Scientist: The site on this Hpt domain-containing protein from Aureimonas ureilytica is mostly helical, with leucines, isoleucines and small residues lying among glutamates and other polar groups. How does an antibody Fv cover the greasy parts while satisfying their polar neighbors?

The target sequence is: MKMSSCSQDLPVFDRTILLTNCGGDETLVGEIEGLLLAQLSVARRSLREVAPDERMGIAHALKGTARSCGALRLGDLAARLEGEPEAEENVASVTEAILSLEETLRADLACVTGAG

The starting Fv is: VH: QVQLVQSGAEVKKPGSSVKVSCKASGGTSKLYVIGWVRQAPGQGLEWVGSVLPILGLANYARKFQGRVTITADKSSNIAYMELTSLRFEDTAVYYCAREGLRKDEEVGEFKFYGMDVWGQGTTVTVSS VL: QSALTQPPSASGSPGQSVTISCTGTYNDIDAYIILSWYQQHAGKVPKLMIFEVNKRASGVPDRFSGSKSGNTASLTVSGLQAEDEADYYCSSLNQVKLVYVFGGGTKLTVL

Predicted structure:
């Protein structure tokens, strides 16, 4: 536990990164958040069932997408899982980071769409 | 009505590099993938890689990793594919193709529309 | 990387139905894999026919249909017409890894 990196100091979601990539377009931000939610849902379910070689591929994809969207904590933990795909603690850490990000994105998306 | 226009044919020597461009026009959506698909003479379609321009995320077929770089300039709507260390078997027509992505509001899931727009192809010939 | 296996050829007479199969080698046809079909006439660029296993692209006649069962997807062309003579490719997208694969292609001949 204490040998883990400082990933906890990274934000779950830095919305400014995503908004900048979207050129300030709030509708596009919502579309990207929806795309990310779809990827996260499938990845979370898959990570529990697959062998380390497949984990590495999923982690690689999560790392790229997460960092581009401002999900810096998930990005760092995905990089660790990619490097050590056999470590079950890395699977657990990534799974927890996915759950936290999903919660944050759903809340943000609700505010953007004015969802009732 | 999105259109994809590619750069012209290239004749290259083995060991050199080629960079093909693909300009998108006429579309309003910014959420799409640009894929690169090649077809050697008399052969089938082969995915080389793709990029999601809004995020700058590229993915490559394992066969091409280390030799291909796919990028996008979202301000100009141009995507590029650069293939290095060319071999005779890299002789092919290289297509770019666009796949739009959209959330289906009724189902709540994203829809992938397939590669519904294709460029005209760029013939790359590798010969000594 | 997954592989998609198609028969190299298929044939039928005008008015008949022809089915082209596409078989994945490693759970390629499961819930997170998006399956599409493309038509390519000789000398032409590919044209999207079917996306998401069974949805027709805009302008595609309803005599083209797609389905799947287990690791095998199928493209069915009913009421076969001369202009259906072309090469047909299945393609998969892994929606988590954002990786695409094409099948080897099937040459459809209209007798």
């Amino acid at each position: 536990m204490k040998m883990s990196s400082c990933s906890q100091d990274l934000p779950v979601f830095d919305r400014t990164i995503l908004l900048t990539n979207c050129g300030g377009d709030e509708t596009l931000v919502g579309e990207i958040e929806g795309l990310l939610l779809a990827q996260l849902s499938v990845a979370r379910r898959s990570l529990r069932e697959v062998a380390p070689d497949e984990r590495m591929g999923i982690a690689h994809a999560l790392k790229g997408t997460a960092r581009s969207c401002g999900a810096l904590r998930l990005g760092d933990l995905a990089a660790r899982l990619e490097g050590e795909p056999e470590a079950e603690e890395n699977v657990a850490s990534v799974t927890e980071a996915i759950l936290s990000l999903e919660e944050t994105l759903r809340a943000d998306l609700a505010c953007v769409t004015g969802a009732g | 009505q999105v259109q994809l226009v590619q750069s012209g044919a290239e004749v290259k020597k083995p060991g050199s590099s080629v960079k093909v461009s693909c300009k998108a026009s006429g579309g309003t959506s910014k959420l799409y993938v640009i894929g690169w698909v090649r077809q050697a003479p008399g052969q089938g379609l082969e995915w080389v890689g793709s990029v999601l321009p809004i995020l700058g995320l590229a993915n490559y077929a394992r066969k091409f990793q280390g030799r291909v770089t796919i990028t996008a300039d979202k301000s100009s709507n141009i995507a590029y594919m650069e293939l290095t260390s060319l071999r005779f078997e890299d002789t092919a027509v290289y297509y770019c193709a666009r796949e739009g992505l959209r959330k289906d509001e009724e189902v709540g899931e994203f829809k992938f529309y397939g590669m519904d727009v294709w460029g005209q192809g760029t013939t790359v010939t590798v010969s000594s | 990387q997954s592989a998609l296996t198609q028969p190299p050829s298929a044939s039928g007479s005008p008015g008949q139905s022809v089915t082209i199969s596409c078989t994945g080698t490693y759970n390629d046809i499961d819930a997170y894999i998006i399956l599409s079909w493309y038509q390519q006439h000789a000398g032409k660029v590919p044209k999207l026919m079917i996306f998401e296993v069974n949805k027709r692209a805009s302008g595609v006649p309803d005599r083209f249909s797609g389905s799947k069962s287990g690791n095998t997807a199928s493209l069915t062309v009913s009421g076969l017409q001369a202009e259906d003579e072309a090469d047909y490719y299945c393609s998969s997208l892994n929606q988590v890894k954002l990786v695409y694969v094409f099948g080897g292609g099937t040459k459809l001949t209209v007798l």

Colleague: All the structures and binding effects here are computed, and would need experiments to confirm them. Numbering is sequential along each chain, with HC for the binder's heavy chain and LC for its light chain.

At the start, HC CDR-H1 and CDR-H2 lie against target Leu28, Glu31 and Ile32 and the stretch from Gly64 to Cys69. CDR-H3 covers target Leu35, while LC CDR-L3 reaches target Gln39, Val42, Glu54 and Ile58. Each variant is compared with the working design, the best one so far.

Scientist: What does LC D30E do?

Colleague: Predicted binding is unchanged. Neither Asp nor Glu at this CDR-L1 position keeps steady contact with the target, so the extra methylene probably just moves the same charge around in solvent. We keep the starting design.

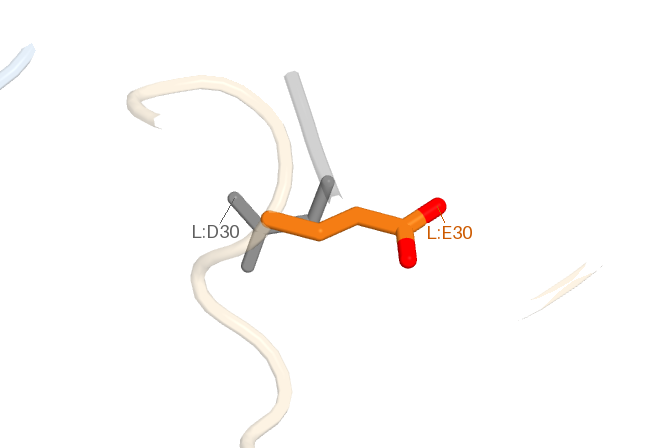
LC D30E, with no target residue near enough to draw; in the close-ups the old side chain is gray, the new one orange and target residues blue. Here and below, any dashes link polar atoms that lie close in one sampled model; the text follows the consensus of the predictions, so the two can differ.

Scientist: And HC F110N, in CDR-H3?

Colleague: Computed binding goes up. HC Phe110 rests against target Glu31, Gly34 and Leu35. Asn still touches Gly34 and Leu35, but adds a hydrogen bond to the backbone of Glu31, and its own backbone pairs with that of Gly34. Nearby, HC Val107 gains a backbone hydrogen bond to target Arg106, and HC Glu109 meets target Leu37.

Glycine leaves a helix's backbone exposed, so a smaller residue plausibly lets the loop settle closer. This variant becomes the working design.

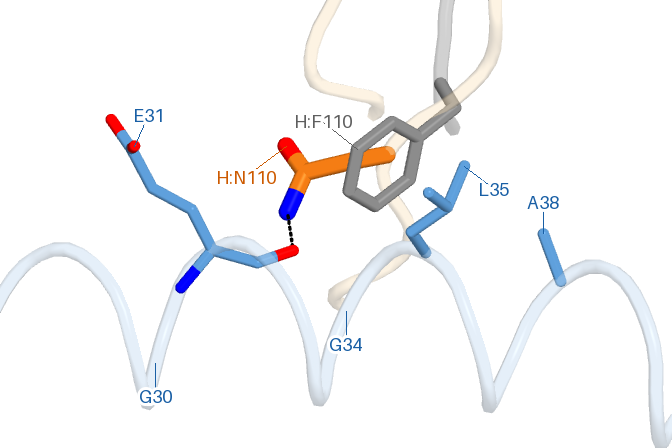
HC F110N beside target Gly30, Glu31, Gly34, Leu35 and Ala38.

Scientist: What about HC V107T together with LC I33K/K97L?

Colleague: That variant ranks lower. HC Thr107 loses the hydrogen bond to target Arg106, and LC position 33 stays out of steady contact as either Ile or Lys. In CDR-L3, LC Leu97 touches target Gly57 and Ile58 but gives up the salt bridge that Lys makes with Glu54. This variant alone cannot tell us which substitution is responsible.

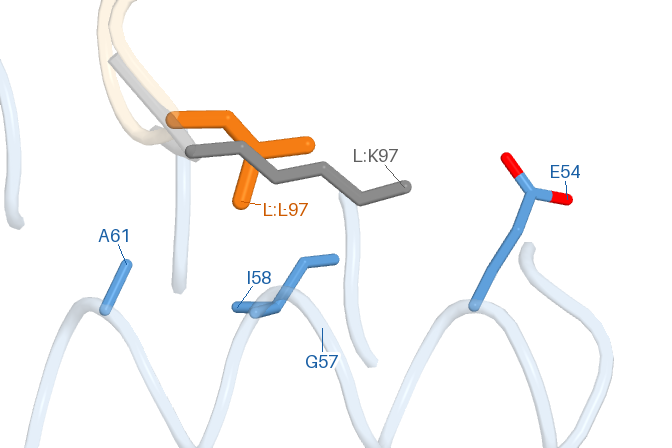
LC K97L with target Glu54, Gly57, Ile58 and Ala61.

Scientist: What does LC K97L do by itself?

Colleague: Predicted binding is weaker. Again, the salt bridge to target Glu54 is traded for nonpolar contact with Ile58. Lysine can lay its hydrocarbon stem over target Gly57 and still offer a positive charge, whereas leucine supplies only hydrocarbon. The charge pair seems to be worth more, and losing it could explain the previous result too. LC Lys97 stays.

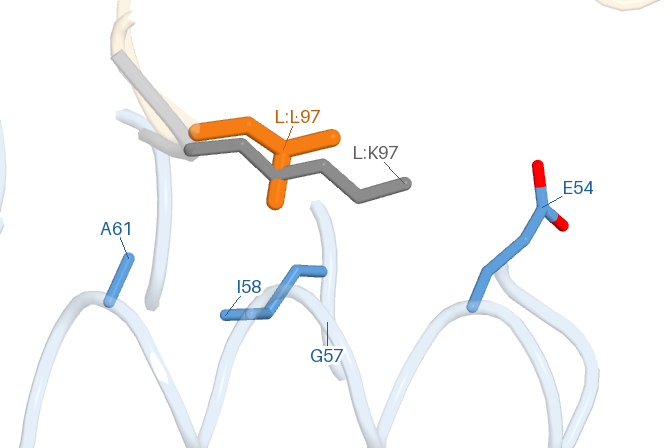
LC K97L on its own, near target Glu54, Gly57, Ile58 and Ala61.

Scientist: How does HC L31I fare, in CDR-H1?

Colleague: It ranks about the same. Like Leu, Ile lies against target Glu31 and Ile32, and it also reaches Leu28. Some CDR-H3 contacts drop out, including the backbone pairing with target Gly34, without an evident net cost. The two isomers appear interchangeable here, and we keep Leu.

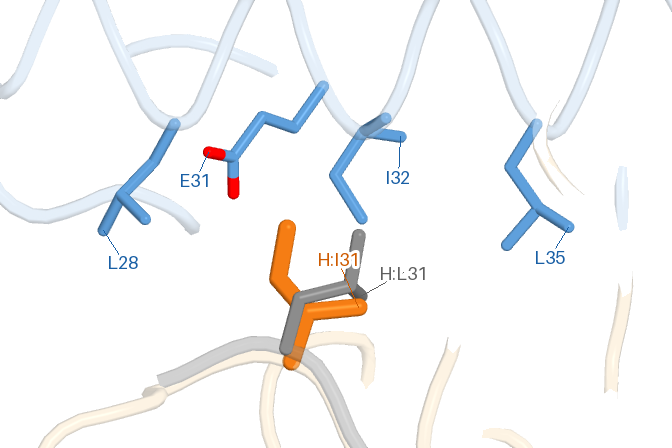
HC L31I among target Leu28, Glu31, Ile32 and Leu35.

Scientist: And HC L55P, in CDR-H2?

Colleague: Predicted affinity is much lower. In the working design, HC Leu55 spans target Ile32 and Ser68, while Pro touches only Ser68. Proline has less reach, lacks a backbone NH and restricts the loop's shape, and any of these could contribute. CDR-H3 also loses contacts, but the same ones go with HC L31I at no cost, which points toward CDR-H2 itself.

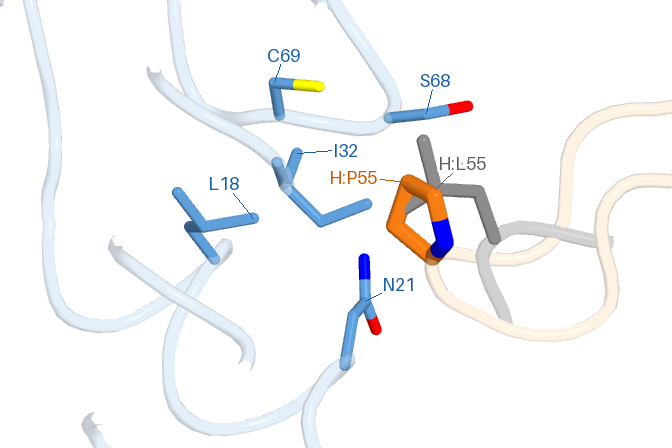
HC L55P with target Leu18, Asn21, Ile32, Ser68 and Cys69.

Scientist: What happens with HC L31S?

Colleague: Computed binding holds level. Ser gives up leucine's packing on target Glu31 and Ile32, and hydrogen bonds to Glu31 instead. One interaction may offset the other, or this position may contribute little. The working design is unaltered.

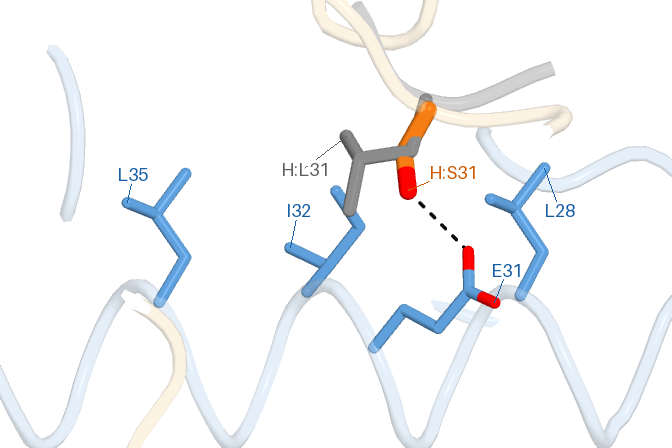
HC L31S near target Leu28, Glu31, Ile32 and Leu35.

Scientist: How about HC I54L/G108D with LC L98G?

Colleague: There is no real change in predicted binding. HC Leu54 covers target Leu28 and Ile32 just as Ile does. HC Asp108 rests on target Leu109, which Gly only grazes, and LC Gly98 loses leucine's marginal contact with target Gln39 and Thr65. A conservative swap and changes at the fringe fit a flat result, though opposing effects could be hidden. None is carried forward.

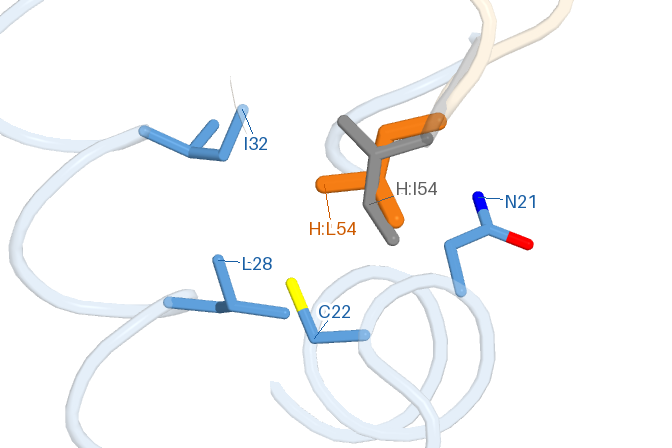
HC I54L beside target Asn21, Cys22, Leu28 and Ile32.

Scientist: And HC L52P/L57D/V107I?

Colleague: Computed binding goes down sharply. HC Leu57 normally lies over target Gly64 and Thr65, and Asp makes no steady contact there. HC Pro52 loses a faint contact with target Leu35, and HC Ile107 lacks the hydrogen bond to target Arg106.

A carboxylate is costly to strip of water against an uncharged surface, and proline may distort CDR-H2. Both are reasonable suspects, but neither is isolated.

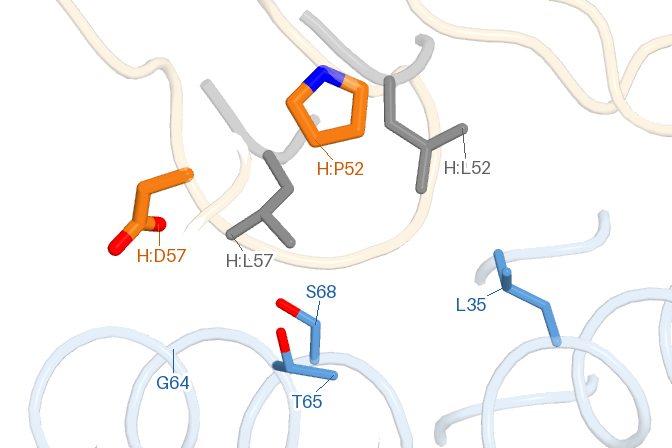
HC L52P/L57D with target Leu35, Gly64, Thr65 and Ser68.

Scientist: What comes of LC Y26R/Y32S/V96M?

Colleague: Predicted binding is reduced. LC position 26 has no steady contact before or after, and LC Ser32 touches target Val42 where Tyr touches Ser46. LC Val96 fits against target Val42, Ala43 and Ile58, with a backbone hydrogen bond to Gln39. Met extends to target Ala61 and Leu62, but loses that bond and the Val42 contact.

The longer side chain may push CDR-L3 out of position, although the other substitutions could share the blame. Reaching more residues does not guarantee a better fit.

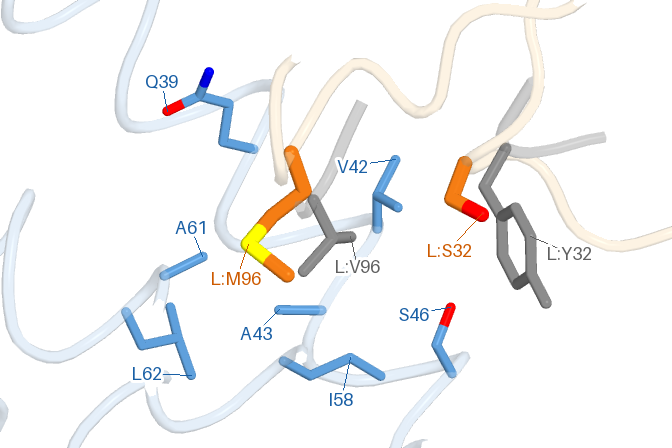
LC Y32S/V96M with target Gln39, Val42, Ala43, Ser46, Ile58, Ala61 and Leu62.

Scientist: What does LC Q95L do, in CDR-L3?

Colleague: Predicted affinity stays about where it is. Gln and Leu both lean on target Val42, so in this setting either side chain seems to provide enough nonpolar surface. We keep Gln.

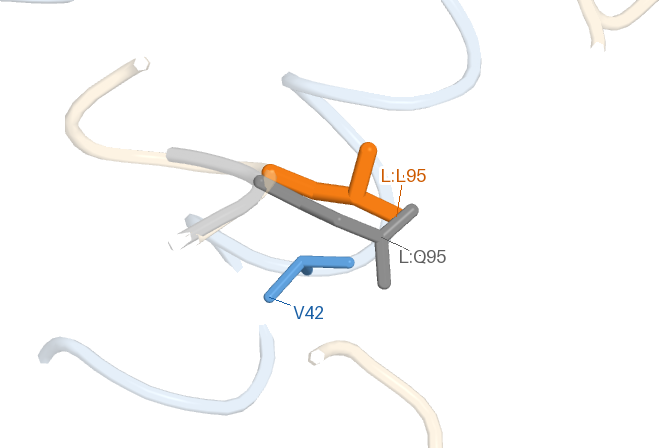
LC Q95L next to target Val42.

Scientist: And LC Y32T, in CDR-L1?

Colleague: It ranks neither higher nor lower. The contact shifts from target Ser46 with Tyr to Val42 with Thr. The aromatic ring appears dispensable, but nothing is gained, so Tyr remains.

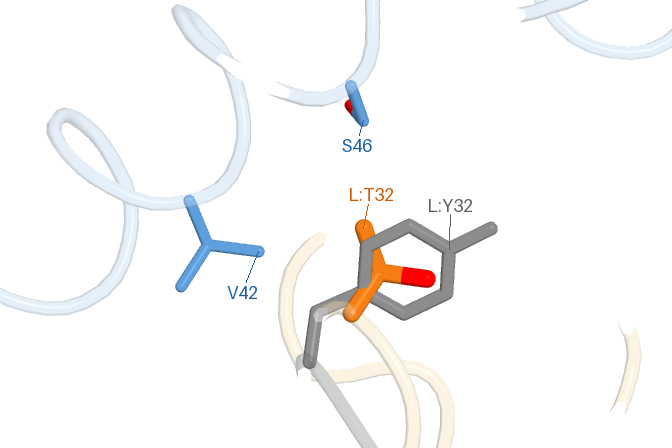
LC Y32T beside target Val42 and Ser46.

Scientist: What about HC L31K?

Colleague: Predicted binding is essentially unchanged. Lys forms a salt bridge with target Glu31 and touches Leu28, while losing leucine's contact with Ile32. Since Leu, Ile, Ser and Lys all fare alike, this is probably a permissive, partly exposed position where water competes for polar interactions. The substitution is not adopted.

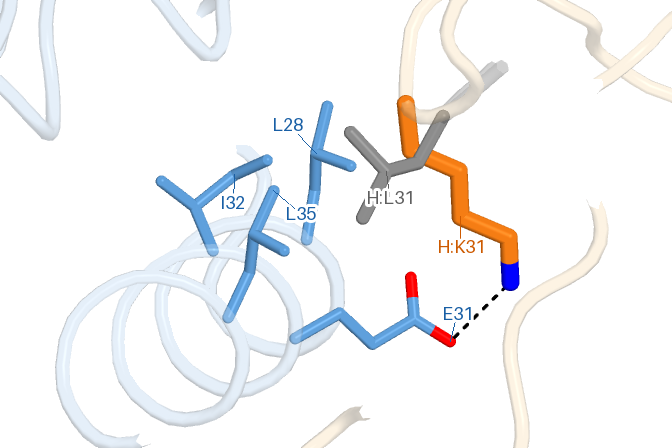
HC L31K with target Leu28, Glu31, Ile32 and Leu35.

Scientist: How does HC N110V compare?

Colleague: Computed binding is about the same. Val loses the hydrogen bond to the target Glu31 backbone, but packs against Glu31, Gly34 and Leu35 and preserves the backbone pairing with Gly34. That suggests the advantage over Phe comes more from compact size than from asparagine's amide. Asn stays in the working design.

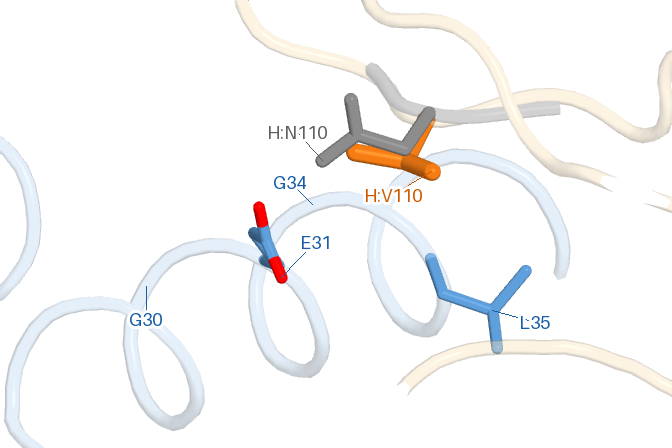
HC N110V near target Gly30, Glu31, Gly34 and Leu35.

Scientist: And HC I54V with LC Y32Q/L98F?

Colleague: Predicted binding is stronger. HC Val54 keeps target Leu28 and Ile32 and adds Cys22. LC Gln32 touches both target Val42 and Ser46 and hydrogen bonds to Ser46, where Tyr only packs. LC Phe98 settles against target Gln39, which Leu just brushes, and LC Lys97 now also meets target Ala61.

A flexible amide suits a serine hydroxyl, and a ring offers a broad face to glutamine, but no substitution can be credited individually. All three enter the working design.

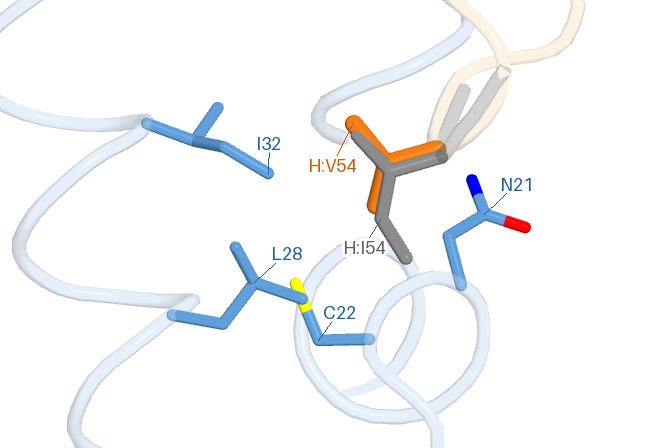
HC I54V among target Asn21, Cys22, Leu28 and Ile32.

Scientist: On that background, what does HC L57I with LC D30E/Q95L do?

Colleague: It ranks far lower. HC Leu57 covers target Gly64, Thr65 and Ser68, while Ile only skims Thr65. LC Glu30 again makes no steady contact. LC Leu95 moves from target Val42 to Ala38 and Gln39, with a backbone hydrogen bond to Gln39.

Elsewhere, HC Leu55 leaves target Ser68, and HC Lys74 loses its hydrogen bond to the target Asn21 backbone. The Fv seems to shift toward its LC side, though this variant cannot say which substitution drives that.

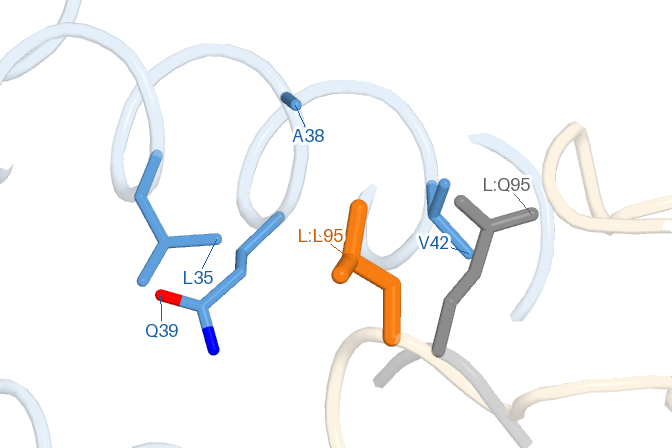
LC Q95L, as part of the combined variant, with target Leu35, Ala38, Gln39 and Val42.

Scientist: And LC Q95L alone, in this working design?

Colleague: Predicted binding is much weaker. LC Leu95 keeps target Val42 and gains Ala38 and Gln39, including the backbone hydrogen bond. Yet HC Leu55 and Leu57 both lose target Ser68, and HC Leu57 also loses Gly64. The local gain may tilt the Fv and lift CDR-H2 away.

So the previous drop need not come from HC L57I. And a substitution that is neutral in the earlier design is costly in this one, perhaps because the newly introduced side chains leave less room to adjust. LC Gln95 stays.

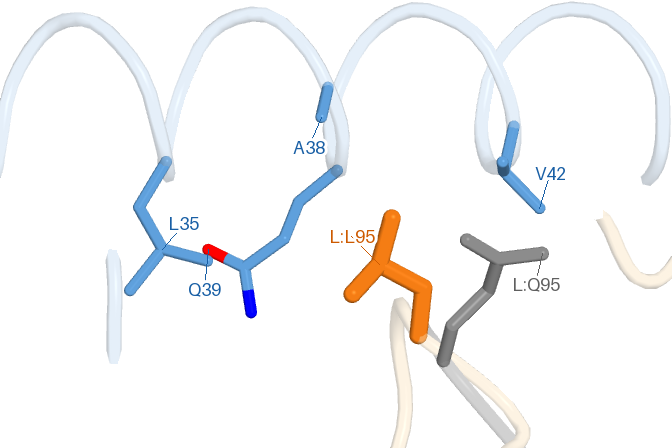
LC Q95L alone, beside target Leu35, Ala38, Gln39 and Val42.

Scientist: Which design comes out best overall?

Colleague: The one carrying HC I54V/F110N and LC Y32Q/L98F. It ranks higher than the start, and its interface is predicted with confidence.

Its sequence is: VH: QVQLVQSGAEVKKPGSSVKVSCKASGGTSKLYVIGWVRQAPGQGLEWVGSVLPVLGLANYARKFQGRVTITADKSSNIAYMELTSLRFEDTAVYYCAREGLRKDEEVGENKFYGMDVWGQGTTVTVSS VL: QSALTQPPSASGSPGQSVTISCTGTYNDIDAQIILSWYQQHAGKVPKLMIFEVNKRASGVPDRFSGSKSGNTASLTVSGLQAEDEADYYCSSLNQVKFVYVFGGGTKLTVL

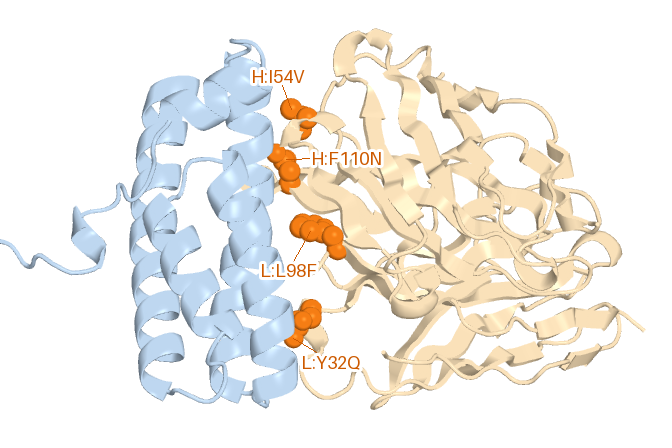
The final complex, with the target pale blue, the binder pale orange and side chains that differ from the start shown as orange spheres.

Scientist: What does this target want from a binder, then?

Colleague: The predictions favor aliphatic side chains in CDR-H2, with HC Val54 on target Cys22, Leu28 and Ile32, and HC Leu55 and Leu57 covering Ile32 and the surface from Gly64 to Cys69. They favor a compact residue, Asn or Val, at HC position 110 against target Gly34 and Leu35.

In the LC, they favor a positive Lys97 facing target Glu54, and Gln95 beside target Val42. The best design also keeps LC Val96 bonded through its backbone to target Gln39, and has LC Gln32 and Phe98, whose support comes only in combination with HC Val54. HC position 31 and LC position 30 appear tolerant.

The predictions argue against a bulky ring at HC position 110, proline at HC position 55, leucine in place of LC Lys97 and, less certainly, Asp at HC position 57 or Met at LC position 96. They also disfavor LC Leu95 in this design, where its extra contacts come with a loss of CDR-H2's hold on the target.